The surface this antibody covers is mostly loop, with a tryptophan, a tyrosine and several basic side chains, and a glutamate on a neighbouring strand. It belongs to a Bacteroidota protein containing a translation elongation factor EFTu/EF1A C-terminal domain. All structures and binding effects described here are computed, not measured in a laboratory.

Target sequence: MEKLFKIKAEIKVDEKSVRTWPIKNGYRPGFNFINESQTSGSIKLLEKDSLKPGDLGRVEISFVSDALLGKIDFGTEFKFYEGRNEIGKGKVLQILGWLEHCNL

Starting antibody Fv: VH: QVQLQQSGAELVRPGTSVKISCKASGYTIIIDGIGWVKQRPGHGLEWIGDIYFGSGDANYNEKFKGKATLTADTSSSTAYMQLSSLTSEDSAVYFCATEEEGQEYWGQGTTLTVSS VL: DIQMTQSSSSFSVSLGDRTTITCKASEDIKKYLAWFQQKPGNAPRLLISGADNLSTGVPSRFSGSGSGKDYTLSITSLQTEDVATYYCQQLYSDTLTFGGGTKLEIK

The predicted pose of the binder on its target:
């Protein structure tokens, strides 16, 4: 068992993002919260099967470290990236915590 | 630069299974998934599904559920597609592909021939 | 599933001519459409994304247009290297689907 830091968020994919493929479960961009360093995280879509450029969707985001614990909260805004390319932005809806995760 | 290298051509008998590999190289490849596409002469291109490294999440075209199984090994940066219960209709060229920073990268294709 | 129809399976064109290839979706796909070029023995190559966005490295003689259900790939000043099969793909639905392809040949 390993632990993951999990949050719920709402994200918006920029209409003019460089992406051509829809975002699906397992997408792992870099996240930038406030003045924190960019941190990689994996997304899981909660309501839709995919997000296309211009779409808004609710997601769960999992981080492999606890570096953000205590540094973000409800309403914290962020952007997410592929390298230097901003793909979209979002807002924290809920901190789920530093939780045990069972890889199947 | 992202590169996708697929395993070689396969000649197999009906009713058997085959596993095709797609090895990714490139530092940021784990951000997005590896998609799989089937091409038969006269039938064009068909999306089979895609799989994400790390999580192992796979998404399938309903037509290929039960036929294709997608897996990934993050440590070797290799995606796999297993095709089961092979018939002549599975004879095709199979491509893997991915997207990074608005660019698409495709493997060279793997020819599968199912012959009795 | 969203069906993508390319009305012509093949046709012949002269070098230097302008040609168009059409693609019709069974429902409104909101410009979530890509065009691909494929030559024998090769993987497909992305030409156009989002119906009208030219992909990096693709010659400017290629262009895309359309909305709703009806989309067009245009090639101006046809070159010998443009002899290929062209596919449209919709990316609007969760199940991605391709058109049947249109093969261009030189007269």
């Amino acid at each position: 068992m390993e632990k993951l830091f999990k949050i719920k968020a709402e994200i918006k994919v920029d209409e003019k993002s460089v992406r051509t493929w829809p975002i699906k479960n397992g997408y792992r961009p870099g996240f930038n919260f406030i003045n924190e360093s960019q941190t990689s995280g994996s997304i899981k879509l909660l309501e839709k099967d995919s997000l296309k450029p211009g779409d808004l969707g609710r997601v769960e985001i999992s981080f492999v470290s606890d570096a953000l614990l205590g540094k973000i909260d409800f309403g914290t805004e962020f952007k997410f990236y592929e390298g230097r390319n901003e793909i979209g932005k979002g807002k924290v809806l809920q901190i789920l915590g530093w939780l045990e995760h069972c890889n199947l | 630069q992202v590169q996708l290298q697929q395993s070689g051509a396969e000649l197999v008998r009906p009713g058997t299974s085959v596993k095709i590999s797609c090895k990714a190289s490139g530092y940021t490849i784990i951000i997005d998934g590896i998609g799989w596409v089937k091409q038969r002469p006269g039938h064009g291109l068909e999306w089979i599904g895609d799989i994400y490294f790390g999580s192992g999440d796979a998404n399938y075209n309903e037509k290929f559920k039960g036929k294709a199984t997608l897996t990934a090994d993050t440590s070797s940066s290799t995606a796999y597609m297993q095709l089961s219960s092979l018939t002549s209709e599975d004879s095709a060229v199979y491509f893997c592909a991915t997207e990074e920073e608005g660019q698409e990268y495709w493997g060279q294709g793997t020819t599968l021939t199912v012959s009795s | 599933d969203i069906q993508m129809t390319q009305s012509s399976s093949s046709f012949s064109v002269s070098l230097g001519d302008r040609t168009t290839i059409t693609c019709k979706a069974s429902e409104d796909i909101k410009k979530y459409l890509a065009w691909f070029q494929q030559k024998p023995g090769n993987a497909p190559r992305l030409l156009i994304s989002g119906a009208d966005n030219l992909s990096t490295g693709v010659p400017s003689r290629f262009s895309g247009s359309g909305s709703g259900k009806d989309y067009t790939l245009s090639i101006t000043s046809l070159q010998t290297e443009d002899v290929a099969t062209y596919y449209c793909q919709q990316l609007y639905s969760d199940t991605l689907t391709f058109g049947g392809g249109t093969k261009l040949e030189i007269k």

Numbering runs sequentially along each chain, and antibody residues are marked VH or VL. Each design is built on and compared with the baseline, the best design so far.

Design 1 combines VH I31N, G33I and Y52W. VH I31 lies against target Y27, R28 and E82, VH G33 grazes target W21, and VH Y52 covers target K24 through Y27. One would expect this variant to bind far more weakly than the starting antibody. No reliable pose emerges, so it is set aside. Lost nonpolar packing at VH 31 or crowding by the larger side chains could be responsible.

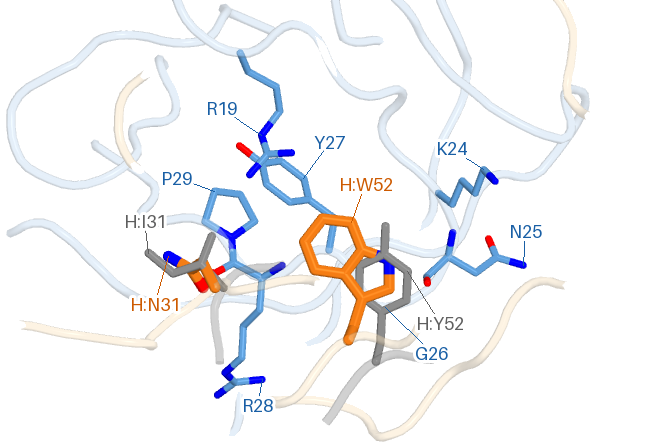
VH Y52W and I31N near target K24 through R28, with old side chains gray, new ones orange and target residues blue. Only one of the repeated predictions is pictured each time, with dashes for its possible hydrogen bonds; the description keeps to bonds found in a majority of the models.

Design 2 makes VH G54N and E101S. VH G54 has no lasting contact, while VH E101 rests against target E82 and hydrogen-bonds to it through its own backbone. The pair is expected to improve binding and is carried forward. VH N54 meets target R28, VH S101 adds hydrogen bonds to target E82 and N85, and VH G102 pairs backbones with target V18. Removing an acid beside another acid plausibly helps, although the substitutions are not separated.

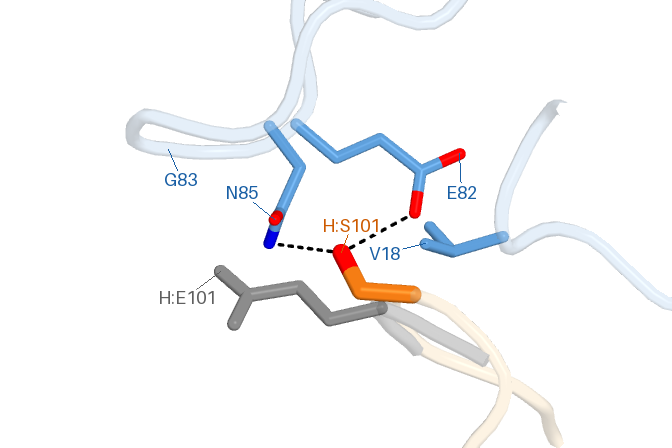
VH E101S with target V18, E82 and N85.

Design 3 brings VH I31L, D50G and E104L. VH I31 touches target Y27, R28 and E82, VH D50 forms a salt bridge with target K24, and VH E104 hydrogen-bonds to target T20 and W21. Introducing these is predicted to lower binding, so the baseline stands. VH L31 loses target Y27, VH G50 cannot make the salt bridge, and VH L104 only leans on target W21. Extra packing around that tryptophan apparently fails to repay the losses, of which the salt bridge is a likely part.

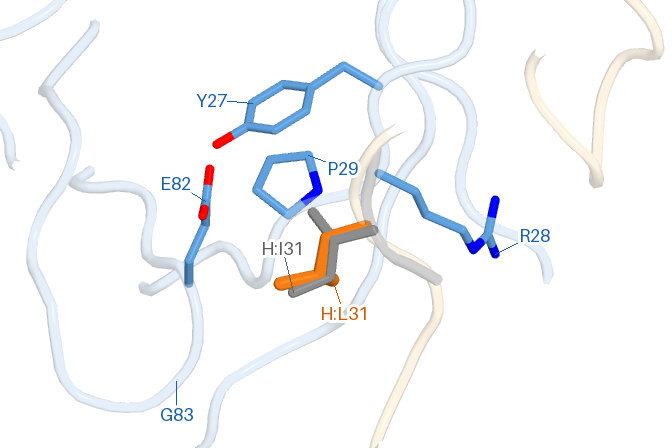
VH I31L with target Y27, R28 and E82.

Design 4 makes VH D32N with VL Y32F and N53R. VH D32 forms a salt bridge with target R19. VL Y32 lies on target K52 and P53, hydrogen-bonding to the proline backbone, and VL N53 makes no stable contact. As for this set, the antibody ends up binding better in the model, and all three are kept. VH N32 hydrogen-bonds to target R19 and meets Y27, VL F32 retains the packing, and VL R53 brushes target S17 through T20. The amide may suit a spot near both target R19 and E82 better than an acid does.

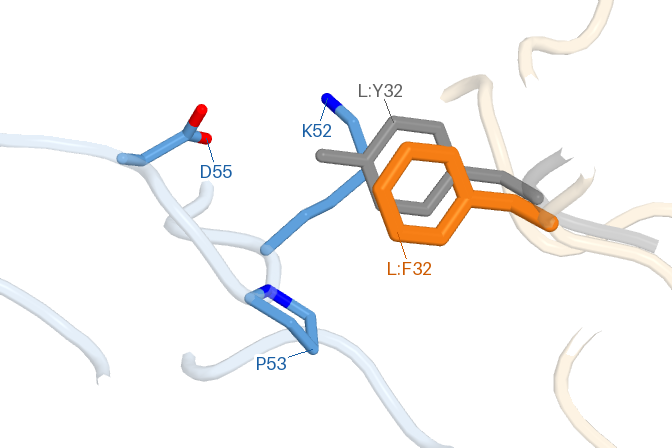
VL Y32F with target K52 and P53.

Design 5 makes VL F32W and R53N, changing the ring on target K52 and P53 and the arginine skimming target S17 through T20. Introduced together, they give a predicted affinity that is compromised, and neither is kept. VL W32 touches the same residues, while VL N53 falls out of contact. The arginine's reach may matter, or the indole may fit less well; the contacts do not settle it.

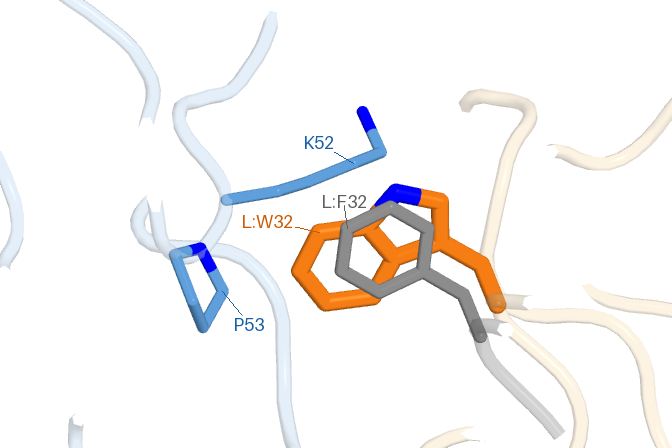
VL F32W with target K52 and P53.

Design 6 combines VH Y52V, D57T and E99Y. VH Y52 spans target K24 through Y27, and VH D57 touches target N25. VH E99 forms a salt bridge with target R19 and hydrogen-bonds to the backbone of T20 and W21. One would expect much weaker binding than the baseline's. The variant has no dependable pose and is dropped. Valine probably cannot cover the loop as a ring does, and tyrosine lacks the charge that pairs with target R19.

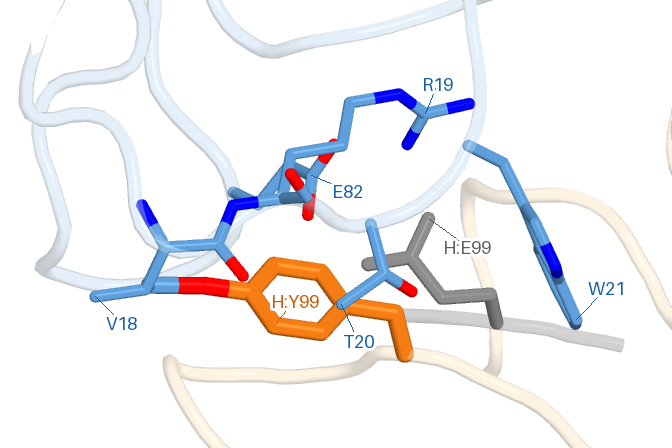
VH E99Y with target R19, T20, W21 and E82.

Design 7 makes VH S55D and D57Y with VL L96F. VH S55 grazes target G26, VH D57 touches target N25, and VL L96 has no regular partner. The combination is expected to improve binding and becomes the baseline. VH D55 settles against target G26 and hydrogen-bonds to S42, VH Y57 covers target N25 and G26, and VL F96 reaches target P22. Aromatic rings stack well on glycine and proline, so the gain may come from covering more of this loop.

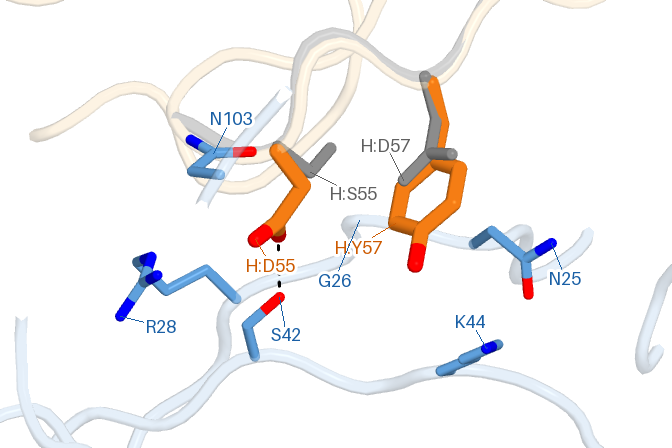
VH D57Y and S55D with target N25, G26, S42 and K44.

Design 8 pairs VH Y57F, at the ring on target N25 and G26, with VH E104R, at the acid hydrogen-bonded to target W21. Introducing them is predicted to lower binding sharply, and the baseline holds. VH F57 loses target G26. VH R104 contacts target T20 and W21, but the salt bridge between VH E99 and target R19 disappears. A new positive charge may disturb that pairing, though the missing tyrosine hydroxyl could also matter.

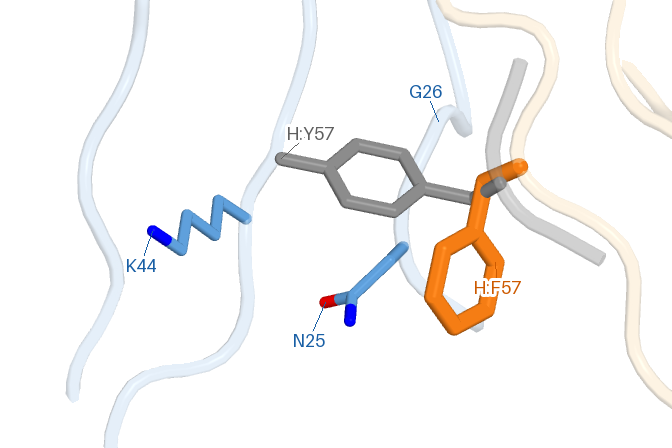
VH Y57F with target N25, G26 and K44.

Design 9 makes VH Y57K with VL F32H and L91M. The old side chains rest, respectively, on target N25 and G26, on K52 and P53, and on W21. With these, the antibody ends up binding worse in the model, so they are discarded. The pose shifts: VH K57 only grazes target D49, VL H32 loses target K52, and VL M91 stays on target W21. VH I31 also loses its backbone bond to target R28. Reduced packing at VH 57 and VL 32 may let the antibody slide.

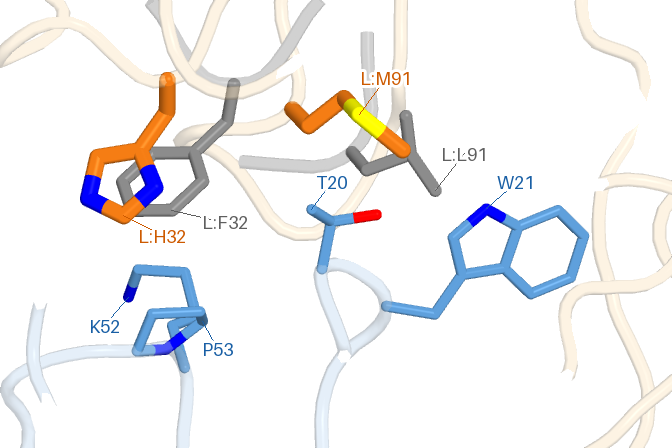
VL L91M and F32H with target W21, K52 and P53.

Design 10 makes VH D55N and E100L. VH D55 contacts target G26 and S42, and VH E100 lies against target E82. Together they give a predicted affinity that is roughly conserved, and the baseline is unchanged. VH N55 barely reaches target S42, while VH L100 still touches target E82. Either both changes matter little, or relief of charge repulsion offsets the lost hydrogen bond.

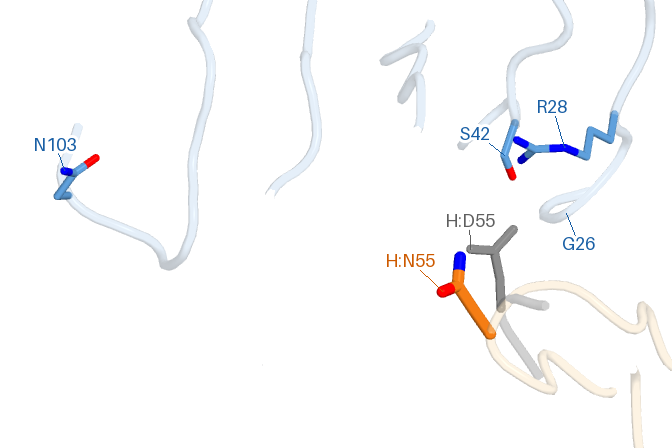
VH D55N with target G26, R28 and S42.

Design 11 combines VH Y57R, S101I and G102I. VH Y57 covers target N25 and G26, VH S101 hydrogen-bonds to target E82 and N85, and VH G102 pairs backbones with target V18. One would expect this variant to bind far more weakly. It yields no trustworthy pose and is not kept. Adjacent branched side chains may distort CDR-H3, and the ring at VH 57 is lost as well.

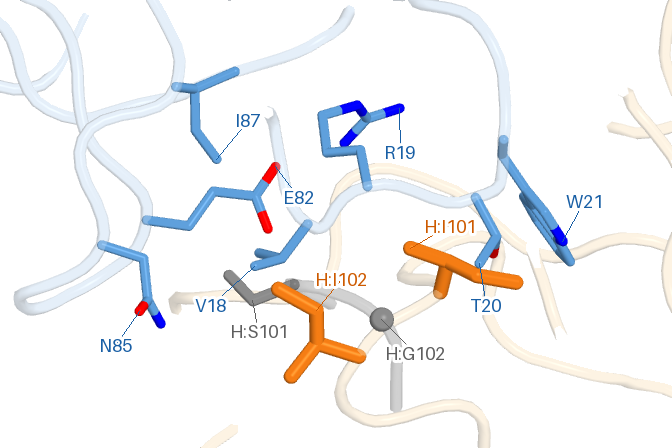
VH S101I and G102I, overlaid on the baseline's pose, with target V18, E82 and N85.

Design 12 makes VH T28D, I30T and E100L. The first two positions have no persistent contact, and VH E100 touches target E82. The set is expected to improve binding and is adopted. VH T30 hydrogen-bonds to target R28, VH D28 just reaches that arginine, and VH L100 only skims target E82. Although VH I31 loses some packing, polar partners for target R28 are a plausible source of the gain.

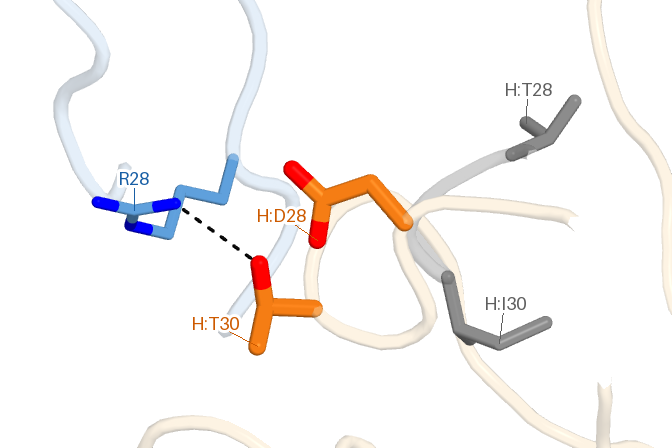
VH I30T and T28D beside target R28, with the earlier antibody overlaid on the new pose.

Design 13 makes VH G35D and T98E with VL S49G. VH G35 and T98 both graze target W21, and VL S49 rests on target T20. Introducing these is predicted to lower binding, so the baseline remains. VH D35 presses on target W21, VH E98 finds no partner, and VL G49 barely meets target T20. VH G102 loses its bond to target V18. Burying an acid against the indole is probably costly.

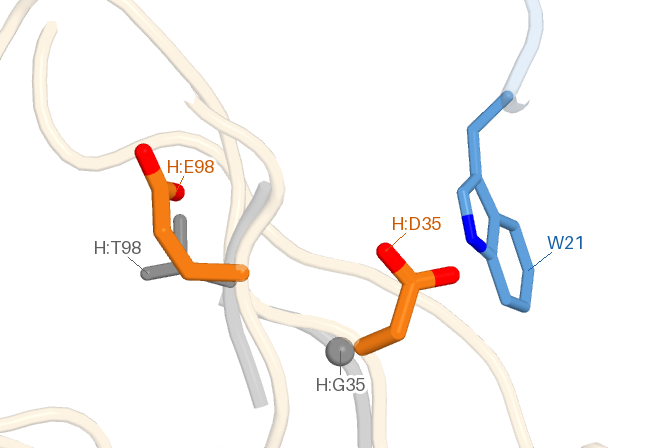
VH G35D and T98E with target W21.

Design 14 makes VL Y92D and D94N. VL Y92 lies along target K52 and bonds to it through its own backbone, while VL D94 hydrogen-bonds to target S50 near the like-charged D49. As for this pair, the antibody ends up binding about as well in the model, and it is not adopted. VL D92 trades packing for a salt bridge with target K52, and VL N94 touches target D49 but loses S50. These exchanges seem to balance.

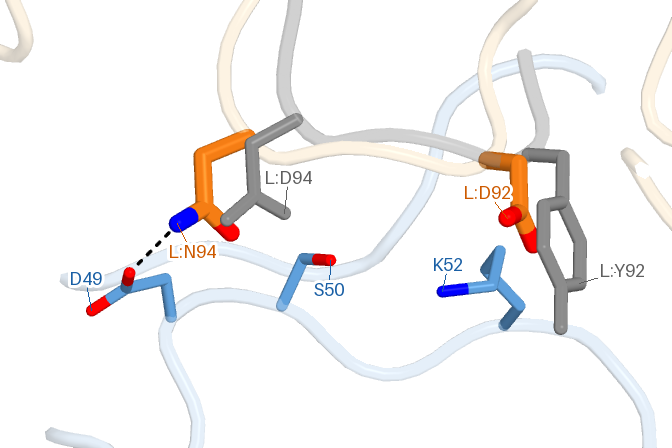
VL Y92D and D94N with target D49, S50 and K52.

Design 15 makes VH S101Q and E104V with VL F32L. VH S101 hydrogen-bonds to target E82, VH E104 to target T20 and W21, and VL F32 covers target K52 and P53. Introduced together, they leave the predicted affinity about the same, and the baseline stays. VH Q101 keeps the backbone bond to target E82, while VH V104 and VL L32 preserve the packing at their sites. New contacts, including VH N32 with target E82, may offset the lost hydrogen bonds.

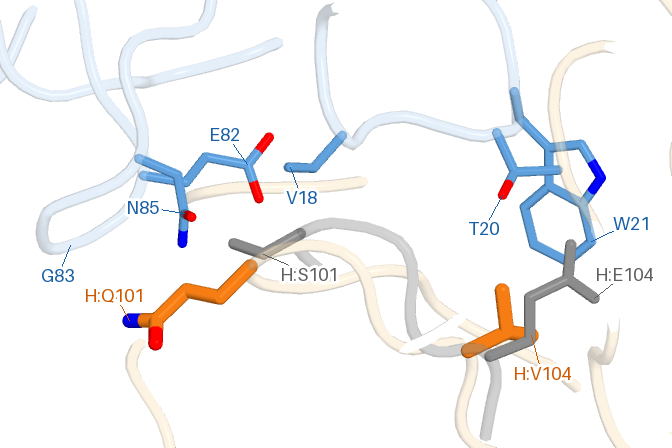
VH S101Q and E104V with target T20, W21 and E82.

The best overall is design 12, which has a confidently modelled interface and is predicted to bind far better than the starting antibody. It carries VH T28D, I30T, D32N, G54N, S55D, D57Y, E100L and E101S, with VL Y32F, N53R and L96F.

Its sequence: VH: QVQLQQSGAELVRPGTSVKISCKASGYDITINGIGWVKQRPGHGLEWIGDIYFNDGYANYNEKFKGKATLTADTSSSTAYMQLSSLTSEDSAVYFCATELSGQEYWGQGTTLTVSS VL: DIQMTQSSSSFSVSLGDRTTITCKASEDIKKFLAWFQQKPGNAPRLLISGADRLSTGVPSRFSGSGSGKDYTLSITSLQTEDVATYYCQQLYSDTFTFGGGTKLEIK

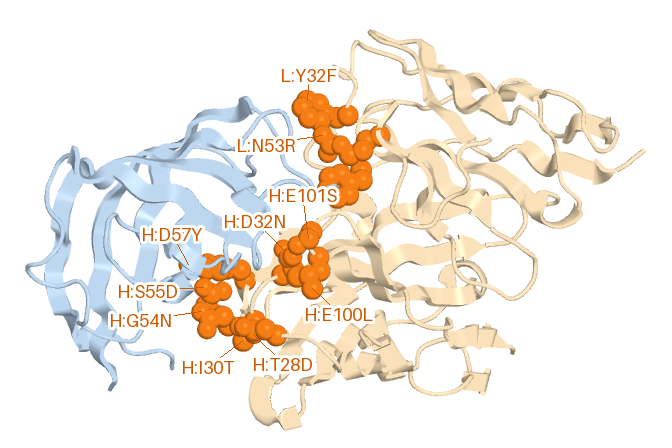
The whole final complex, with the target pale blue, the antibody pale orange and side chains that differ from the start as orange spheres.

Because substitutions come in groups, the preferences at individual positions remain inferences. The predictions favor close coverage of the target loop from S17 to R28. That means tyrosines at VH 52 and 57 over target N25 and G26, and acids at VH 99 and 50 for target R19 and K24. Target W21 and P22 suit nonpolar neighbours such as VH W47 and VL L91 and F96, while VL R53 reaches the backbone of target S17.

Around target R28, the predictions favor isoleucine at VH 31, with its backbone bond, and small polar groups at VH 28, 30 and 54. Near target E82 they favor neutral polar residues at VH 32 and 101, followed by glycine at VH 102. Target K52 and P53 accept phenylalanine or leucine at VL 32, and VL 92 and 94 appear tolerant. They disfavor replacing either VH tyrosine, removing the salt-bridging acids at VH 50 and 99, placing arginine at VH 104 or branched bulk at VH 101 and 102, and crowding target W21 with new acids.